The target is a type II toxin-antitoxin system toxin of the RelE/ParE family, from Actinomycetes. The binder is a 94-residue helical minibinder, changed a few residues at a time. Each mutant is compared with the template, the best design so far. All structures here are predicted, and the binding changes are a computational model's judgement of those interfaces; nothing is measured.

Target sequence: MPERQIRFPEQAWQQVEALPQRLRWTVQRAIFHLLDEPVPTLADPFPPGDPLPGAYELHLPADGVTIWYVVTPHDGNEVISIQLVRVDT

Starting binder, the first template: MSEEIEEVLEEIIEILDEADDDNIEKVVEKVEEILEDQVKKFKKGKIDIEDVKDLADYIALFLFMGGGTSTKLMREVVELLDEMLDEVEEEEED

The predicted pose of the binder on its target:
Amino acid sequence: MPERQIRFPEQAWQQVEALPQRLRWTVQRAIFHLLDEPVPTLADPFPPGDPLPGAYELHLPADGVTIWYVVTPHDGNEVISIQLVRVDT
Amino acid sequence: MSEEIEEVLEEIIEILDEADDDNIEKVVEKVEEILEDQVKKFKKGKIDIEDVKDLADYIALFLFMGGGTSTKLMREVVELLDEMLDEVEEEEED
Repeated sequence: MPERQIRFPEQAWQQVEALPQRLRWTVQRAIFHLLDEPVPTLADPFPPGDPLPGAYELHLPADGVTIWYVVTPHDGNEVISIQLVRVDT
Repeated sequence: MSEEIEEVLEEIIEILDEADDDNIEKVVEKVEEILEDQVKKFKKGKIDIEDVKDLADYIALFLFMGGGTSTKLMREVVELLDEMLDEVEEEEED
């Protein structure tokens, strides 16, 4: 089983920090879960219709949050780069 | 985040930064002791639930930002944070 890492660029990190406090832990747990299951059931290939390799959009519908991320191979392992975290309206 | 919680966060970050494959268990034990101390301060009313939640959130963000953080260390520390948050949330309900 490949070892996985999370990359959290500053822009995405700032978006998590800006969430209402009640959502921050839930979102971080969902991101942490990607280490075990990089393409969970609620993740769709992104963009719709013409997806980029390894690009996904994770939906947290109960919380109204969407997370865009990319899974990239690296030396027989995988890097999960969080690209955007936003509150759905 | 209060100045007191910022100092606790900095201490925990320094401890986590020293972790490697050989000392993960000791590092986790040190972090656990510090977190247990924060729960005690919360029960005494010295810090509030928002302070505890901020502490957990920023520790988790540090773990995710750290390129050298092992998955094993991350799993262990996140479990400690879950336990801490569960405990303080139960106390707040009372």

The site on the target is mostly helical. Trp13, Val16, Trp25, Ile31 and Phe32 give it a greasy, aromatic surface, with Ile6 and Phe8 at one edge. Around them lie the polar Gln21 and Gln28, the positive Arg22, Arg24 and Arg29, and the negative Asp36. The binder covers this surface with helices 3 and 4. In the starting model, helix 3 places Leu61 on Trp13, Val16 and Gln28, and Phe64 on Ile6, Phe8, Gln28 and Phe32. Helix 4 sets Val78, Leu81 and Leu85 against Trp25, while Asp82 pairs with Arg29 and Arg75 with Asp36.

## Mutant 1: Lys53Tyr/Leu61Met/Phe64Ile

Incorporating Lys53Tyr/Leu61Met/Phe64Ile is predicted to reduce affinity, so the starting design remains the template. All three residues sit on helix 3. Lys53 lies on the target's Gln21, while Leu61 and Phe64 fill the greasy part of the site. The model does not settle on a reliable placement for this mutant, so its new contacts cannot be read, nor can the loss be pinned on one change.

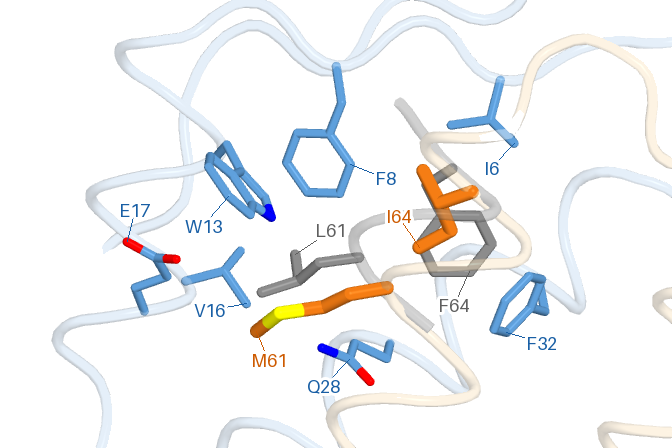
Leu61Met and Phe64Ile, with the old side chains in gray, the new ones in orange and target residues including Trp13, Gln28 and Phe32 in blue. The close-ups each come from a single predicted structure, whose polar contacts are dashed; some don't hold up in repeat predictions, and the text doesn't count them.

## Mutant 2: Lys40Glu/Phe64Ile/Asp94Gln

Binding after Lys40Glu/Phe64Ile/Asp94Gln is predicted to be weaker, and the template is unchanged. Lys40, on helix 2, and Asp94, at the chain's end, have no lasting contact with the target. Phe64 does, lying against Ile6, Phe8, Gln28 and Phe32. Isoleucine is smaller and lacks the aromatic ring, which may cost some of that contact, but the mutant's pose is too uncertain to show it.

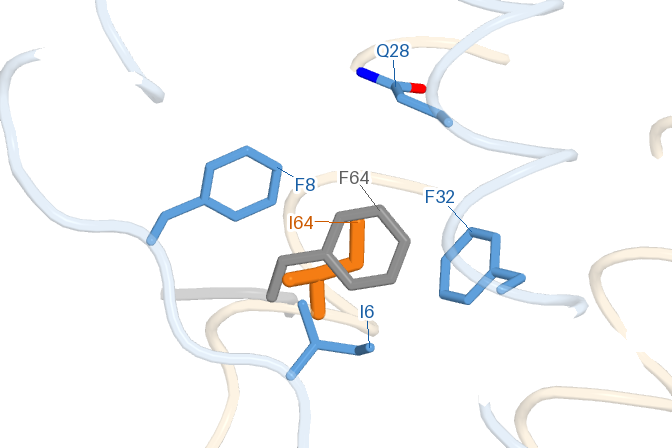
Phe64Ile beside the target's Ile6, Phe8, Gln28 and Phe32.

## Mutant 3: Ala19Lys/Lys53Tyr/Asp57Asn

The model suggests that Ala19Lys/Lys53Tyr/Asp57Asn leaves affinity for the target higher than before, and this mutant becomes the template. Residue 19, in a loop, touches nothing on the target before or after. On helix 3, Lys53 met only Gln21, whereas Tyr53 reaches Gln21, Arg22 and Trp25. Asp57 gives up its salt bridge with Arg24 and its backbone hydrogen bond to Gln28; Asn57 still packs against Arg24, and its side chain hydrogen-bonds to the backbone of Gln21. Tyrosine's aromatic ring plausibly suits Trp25 better than lysine did, though the three changes are not separated.

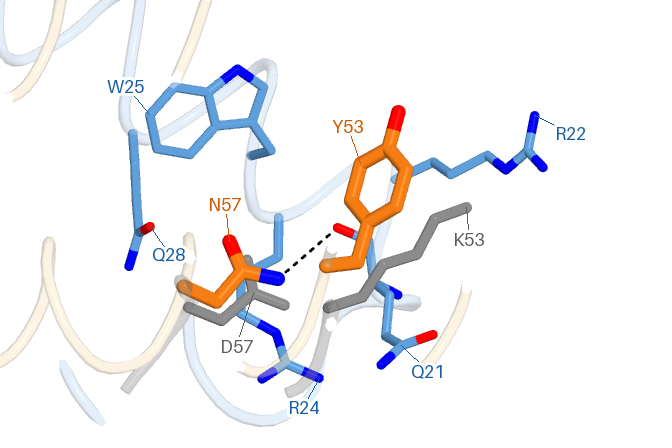
Lys53Tyr and Asp57Asn near the target's Gln21, Arg22, Arg24, Trp25 and Gln28.

## Mutant 4: Ile49Asp/Ala56Phe/Thr71Ile

For the Ile49Asp/Ala56Phe/Thr71Ile variant, binding to the target probably deteriorates, and by a wide margin. The template stays. On helix 3, Ile49 only grazes Arg22 and Ala56 rests on Trp25. On helix 4, the Thr71 side chain hydrogen-bonds to the backbone of Arg4 and also touches Leu35. An isoleucine side chain cannot make that hydrogen bond, which may be part of the loss. No dependable pose shows what the other two changes do.

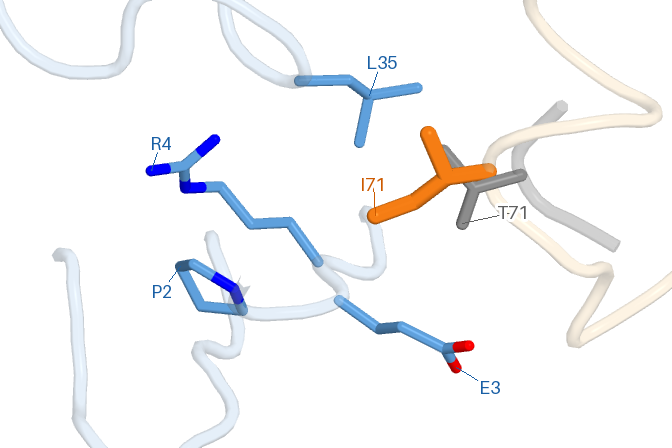
Thr71Ile near the target's Pro2, Glu3, Arg4 and Leu35.

## Mutant 5: Asn57Lys/Phe64Tyr/Asp82Glu

Asn57Lys/Phe64Tyr/Asp82Glu makes predicted binding much weaker, so the template is kept. In the template, Asn57 packs on Arg24 and bonds to the backbone of Gln21. Phe64 now also reaches Ile31, and helix 4's Asp82 holds Arg29 by a salt bridge and Trp25 by a hydrogen bond. Lysine at 57 would bring a positive charge towards Arg24, a likely source of repulsion. The mutant's own contacts remain unresolved.

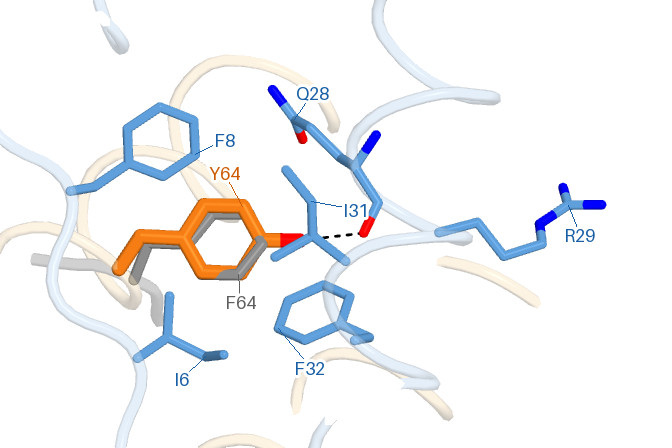
Phe64Tyr among the target's Ile6, Phe8, Gln28, Arg29, Ile31 and Phe32.

## Mutant 6: Leu61Ile/Phe64Tyr/Glu92Gln

Incorporating Leu61Ile/Phe64Tyr/Glu92Gln is predicted to reduce affinity greatly, and the template does not change. Leu61 lies on Trp13 and Phe64 on its greasy cluster, while Glu92, near the end of helix 4, forms a salt bridge with Arg22. Glutamine is neutral and cannot keep that salt bridge, which may contribute. With no trustworthy pose, the three effects stay tangled.

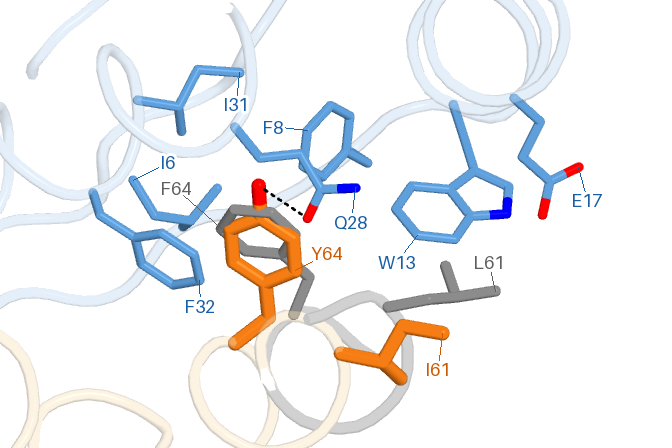
Leu61Ile and Phe64Tyr near target residues including Trp13, Gln28, Ile31 and Phe32.

## Mutant 7: Glu89Leu

Binding after Glu89Leu is predicted to be weaker, and the template stands. Here a single change is tested. Glu89, on helix 4, pairs with the target's Arg22; Leu89 makes only slight contact with it. Leucine has no charge to offer an arginine, the likeliest reason for the drop. Elsewhere, the binder's Met74 gains contact with Leu35, but Glu50 no longer packs on Gln21.

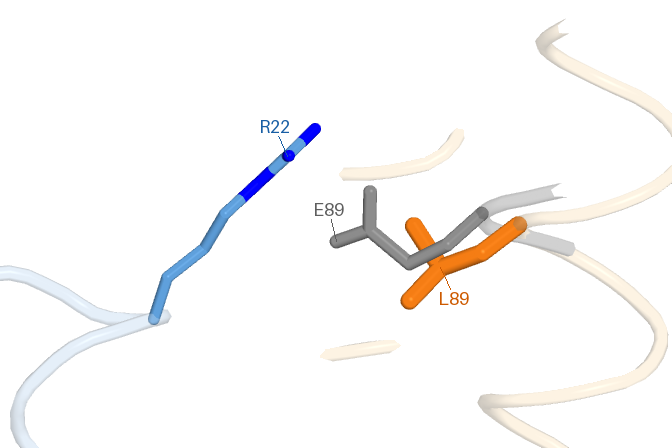
Glu89Leu facing the target's Arg22.

## Mutant 8: Leu61Met

The model suggests that Leu61Met leaves affinity for the target higher than before, and the change is carried forward. Leu61 packs on Trp13 alone; Met61 keeps that contact and adds Glu17. Nearby, Asn57 gains packing on Trp25 and a side-chain hydrogen bond to its backbone. Methionine's longer nonpolar side chain may account for the wider reach. The same change sat in the weaker first mutant, but there it came with two others, on a different template.

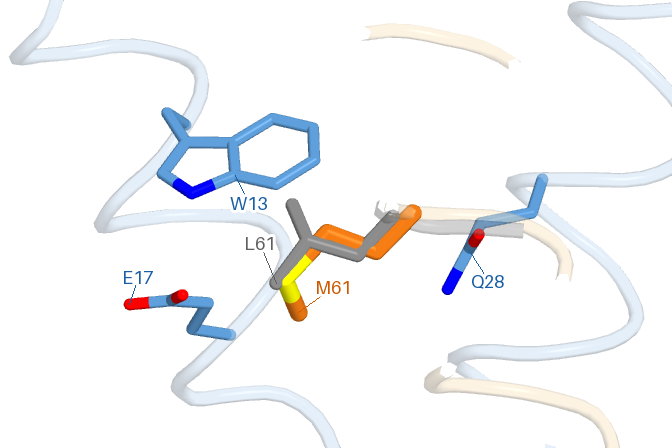
Leu61Met near the target's Trp13, Glu17 and Gln28.

## Mutant 9: Asn57Leu/Leu63Val

For the Asn57Leu/Leu63Val variant, binding to the target probably deteriorates sharply, so the template remains. Asn57 is by now a hub: its side chain hydrogen-bonds to the backbones of Gln21 and Trp25, it also bonds to Gln28, and it packs on Arg24 and Trp25. Leu63 rests on Phe32. A leucine side chain can form no hydrogen bonds, which probably matters at 57. The share owed to Leu63Val is unknown, as the mutant's pose is not reliable.

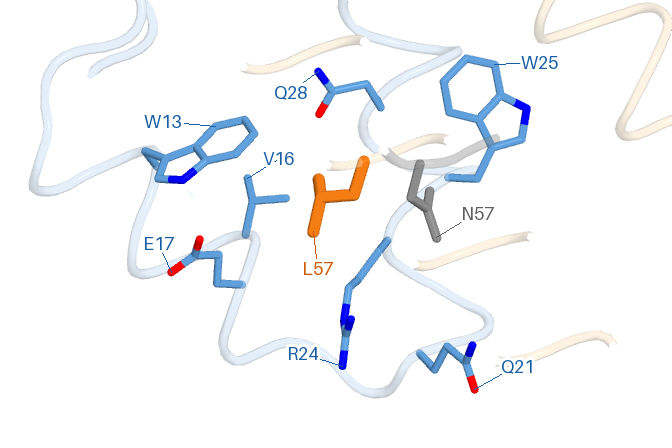
Asn57Leu near target residues including Gln21, Arg24, Trp25 and Gln28.

## Mutant 10: Leu81Ala

Leu81Ala makes predicted binding much weaker, and the template is retained. This too is a lone change, so the effect belongs to it. Leu81 sits on helix 4 and packs on Trp25. Alanine is much smaller and probably leaves part of the tryptophan's greasy surface uncovered, though the model gives no firm pose to confirm this.

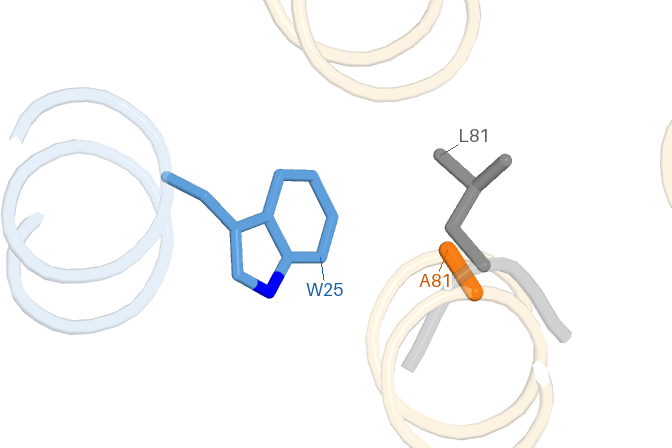
Leu81Ala against the target's Trp25.

## Mutant 11: Ala60Tyr

Incorporating Ala60Tyr is predicted to reduce affinity, and the template is unchanged. Ala60, on helix 3, touches Gln28 and Phe32; Tyr60 touches both and adds Trp25. Around it, Ile49 gains Arg22, Asp54 packs on Gln21 and Phe64 reaches Leu35. In exchange, Glu50 loses its backbone hydrogen bond to Gln21, Ala56 loses Trp25 and Leu63 loses Phe32. The contacts do not clearly explain the result, since gains and losses are mixed.

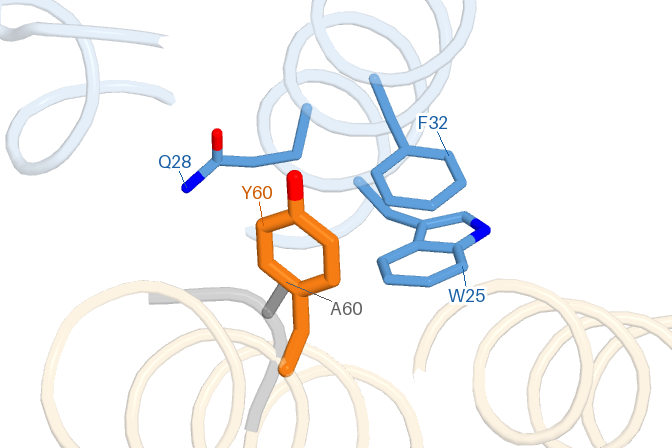
Ala60Tyr near the target's Trp25, Gln28 and Phe32.

## Mutant 12: Ala60Leu/Gly67Arg/Val78Leu

Binding after Ala60Leu/Gly67Arg/Val78Leu is predicted to be stronger, and all three changes enter the template. Leu60 keeps Gln28 and Phe32 and adds Trp25. Leu78, on helix 4, meets Trp25 and Phe32 just as Val78 did, and Arg67, in the loop between helices 3 and 4, finds no steady partner. The Asn57 backbone gains a hydrogen bond to Gln28, while Leu63 leaves Phe32 and Asp82 loses its hydrogen bond to Trp25. Leucine's larger, wholly nonpolar side chain may suit the greasy surface at 60, but the trio cannot be divided.

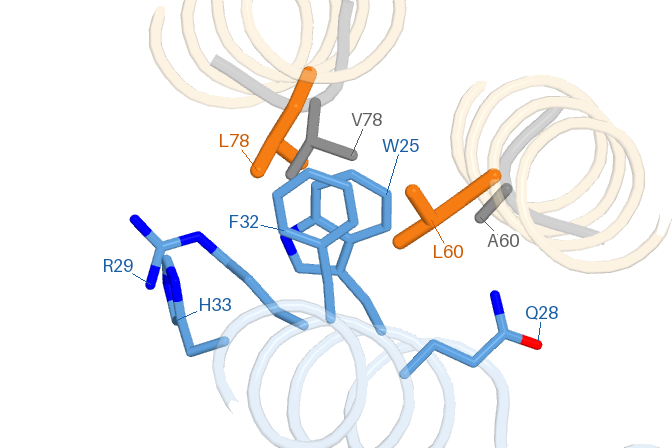
Ala60Leu and Val78Leu near the target's Trp25, Gln28, Arg29, Phe32 and His33.

## Mutant 13: Tyr53Glu/Phe64Asp/Glu89Lys

The model suggests that Tyr53Glu/Phe64Asp/Glu89Lys leaves affinity for the target far lower than before, so the template holds. Tyr53 spans Gln21, Arg22 and Trp25, Phe64 fills the greasy cluster, and Glu89 pairs with Arg22. The likely problem is misplaced charge: aspartate among nonpolar residues, and lysine facing an arginine. No confident pose is available to weigh the three.

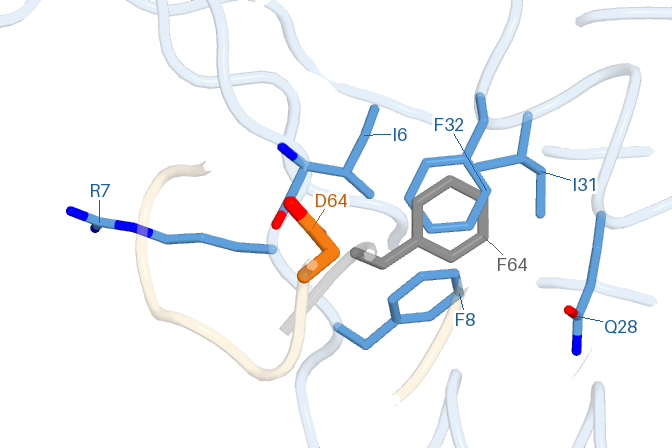
Phe64Asp among target residues including Ile6, Phe8, Ile31 and Phe32.

## Mutant 14: Tyr53Glu/Leu81Ile/Glu89Ile

For the Tyr53Glu/Leu81Ile/Glu89Ile variant, binding to the target probably deteriorates badly, and the template stays as it is. Tyr53 and Glu89 both meet Arg22, and Leu81 packs on Trp25. Isoleucine at 89 is uncharged and cannot keep the salt bridge, a plausible part of the loss, in line with Glu89Leu on its own. How the rest divides is unclear, as the pose is again unreliable.

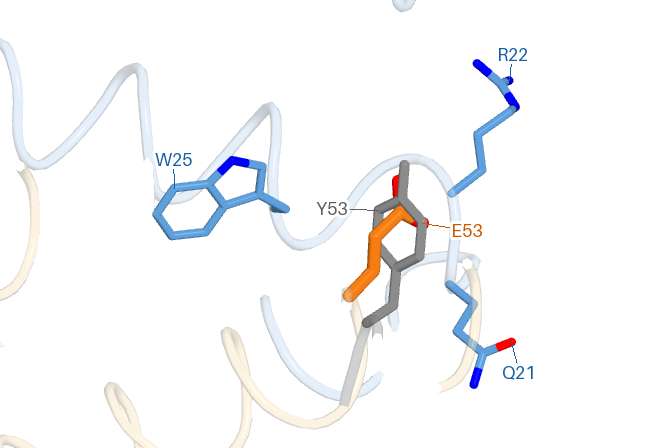
Tyr53Glu near the target's Gln21, Arg22 and Trp25.

## Mutant 15: Asp54Glu/Phe64Ile

Asp54Glu/Phe64Ile makes predicted binding stronger, and the pair joins the template. On helix 3, Asp54 hydrogen-bonds to Gln21, whereas Glu54 packs on it. Ile64 keeps Ile6, Gln28, Ile31 and Phe32 but gives up Phe8. Nearby, Asn57 gains a hydrogen bond to Gln21, Leu60 reaches Arg29 and Met61 reaches Gln28, while Glu50 loses its backbone hydrogen bond to Gln21. Phe64Ile appeared in two weaker mutants, each time with other changes and on the starting template. Isoleucine is still nonpolar, so it may serve here now that its neighbors are larger, but that is not isolated.

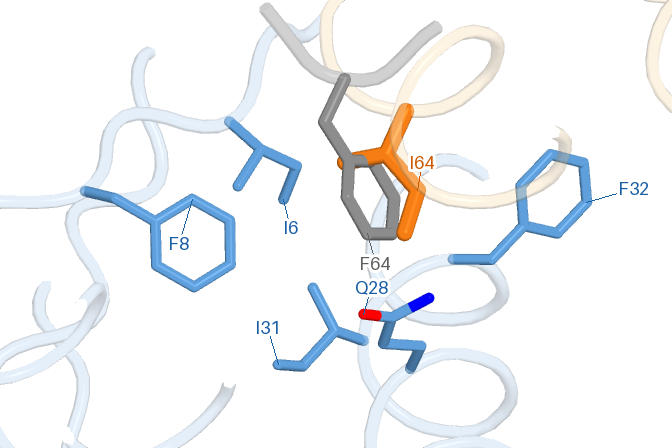
Phe64Ile near the target's Ile6, Phe8, Gln28, Ile31 and Phe32.

## Mutant 16: Glu54Lys/Met74Lys/Arg75Lys

Incorporating Glu54Lys/Met74Lys/Arg75Lys is predicted to boost affinity, and the template takes on all three. Lys54 packs on Gln21 as Glu54 did, and on helix 4 Lys74 packs on Phe32 as Met74 did. Lys75 keeps the salt bridge with Asp36 and adds contact with Phe32. Lysine preserves the positive charge that Asp36 favors, but so did arginine, and contacts this similar do not really explain the gain.

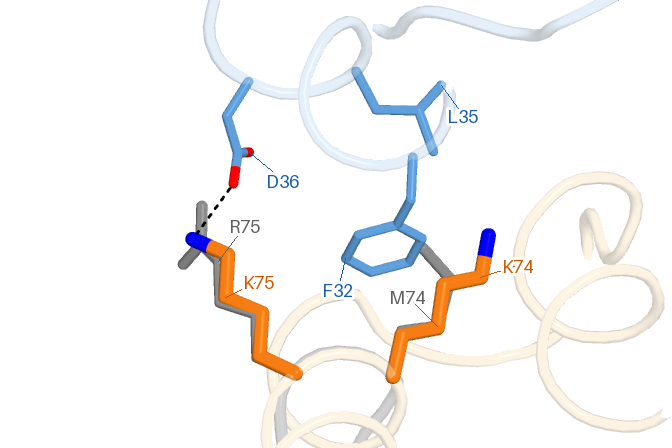
Met74Lys and Arg75Lys near the target's Phe32, Leu35 and Asp36.

## Mutant 17: Glu50Asp/Val52Asn

Binding after Glu50Asp/Val52Asn is predicted to be much weaker, and the template is kept. Glu50, early in helix 3, packs on Gln21; Val52 has no steady contact with the target. Aspartate carries the same charge on a shorter side chain, so it may reach Gln21 less well. That seems a thin explanation for so large a drop, and the pose is too unsure to supply a better one.

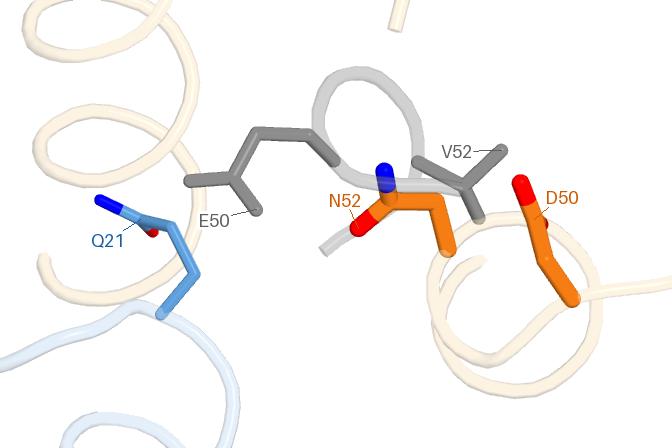
Glu50Asp and Val52Asn laid onto the earlier design's pose, near the target's Gln21.

## The final design

The best design is the template set by Glu54Lys/Met74Lys/Arg75Lys. It is predicted to bind far more strongly than the starting design, and its modelled interface is confident. Arg67 now hydrogen-bonds to the target's Gln5, though it also lies close to the like-charged Arg7.

Final binder: MSEEIEEVLEEIIEILDEKDDDNIEKVVEKVEEILEDQVKKFKKGKIDIEDVYKLANYILMFLIMGRGTSTKLKKEVLELLDEMLDEVEEEEED

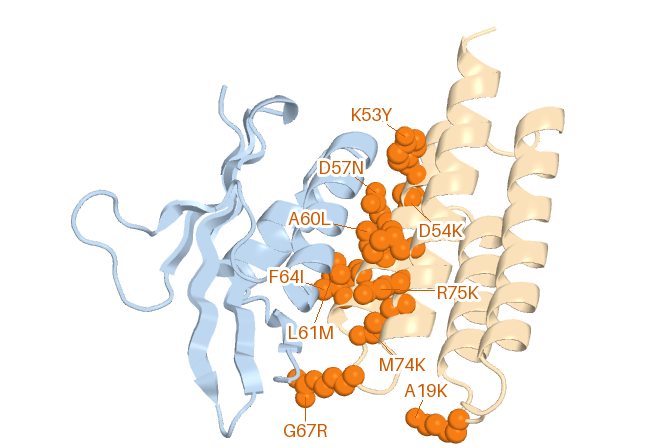
The whole final complex, with the target in pale blue, the binder in pale orange and the side chains that differ from the start as orange spheres.

## What this target wants from a binder

The predictions favor a nonpolar core on two helices. Leu60, Met61 and Ile64 on helix 3, with Leu78, Leu81 and Leu85 on helix 4, cover Trp13, Trp25, Ile31 and Phe32. The clearest evidence is at 81, where cutting leucine to alanine alone is very costly, and at 61, where methionine alone improves on leucine. At 60, tyrosine alone is unfavorable, while leucine does well in company. At 64, tyrosine and aspartate appear only in much weaker mutants, and isoleucine's fortunes vary with its companions and template.

Around that core, the predictions favor matched polarity. Position 89 needs a negative side chain for Arg22, as the leucine change shows by itself. Asp82 facing Arg29 and a positive residue at 75 facing Asp36 follow the same logic, less directly tested. Position 57 appears to want asparagine, which can hydrogen-bond along the Gln21 to Gln28 stretch; lysine and leucine there appear only in much weaker mutants. Position 53 seems to suit tyrosine, which spans Gln21, Arg22 and Trp25, with glutamate a poor replacement in mixed company.

What to avoid, then, is shrinking the side chains on Trp25, placing charge in the greasy cluster, and setting neutral or positive groups against Arg22. Glu50 is also best left alone, though its change was tested only alongside another.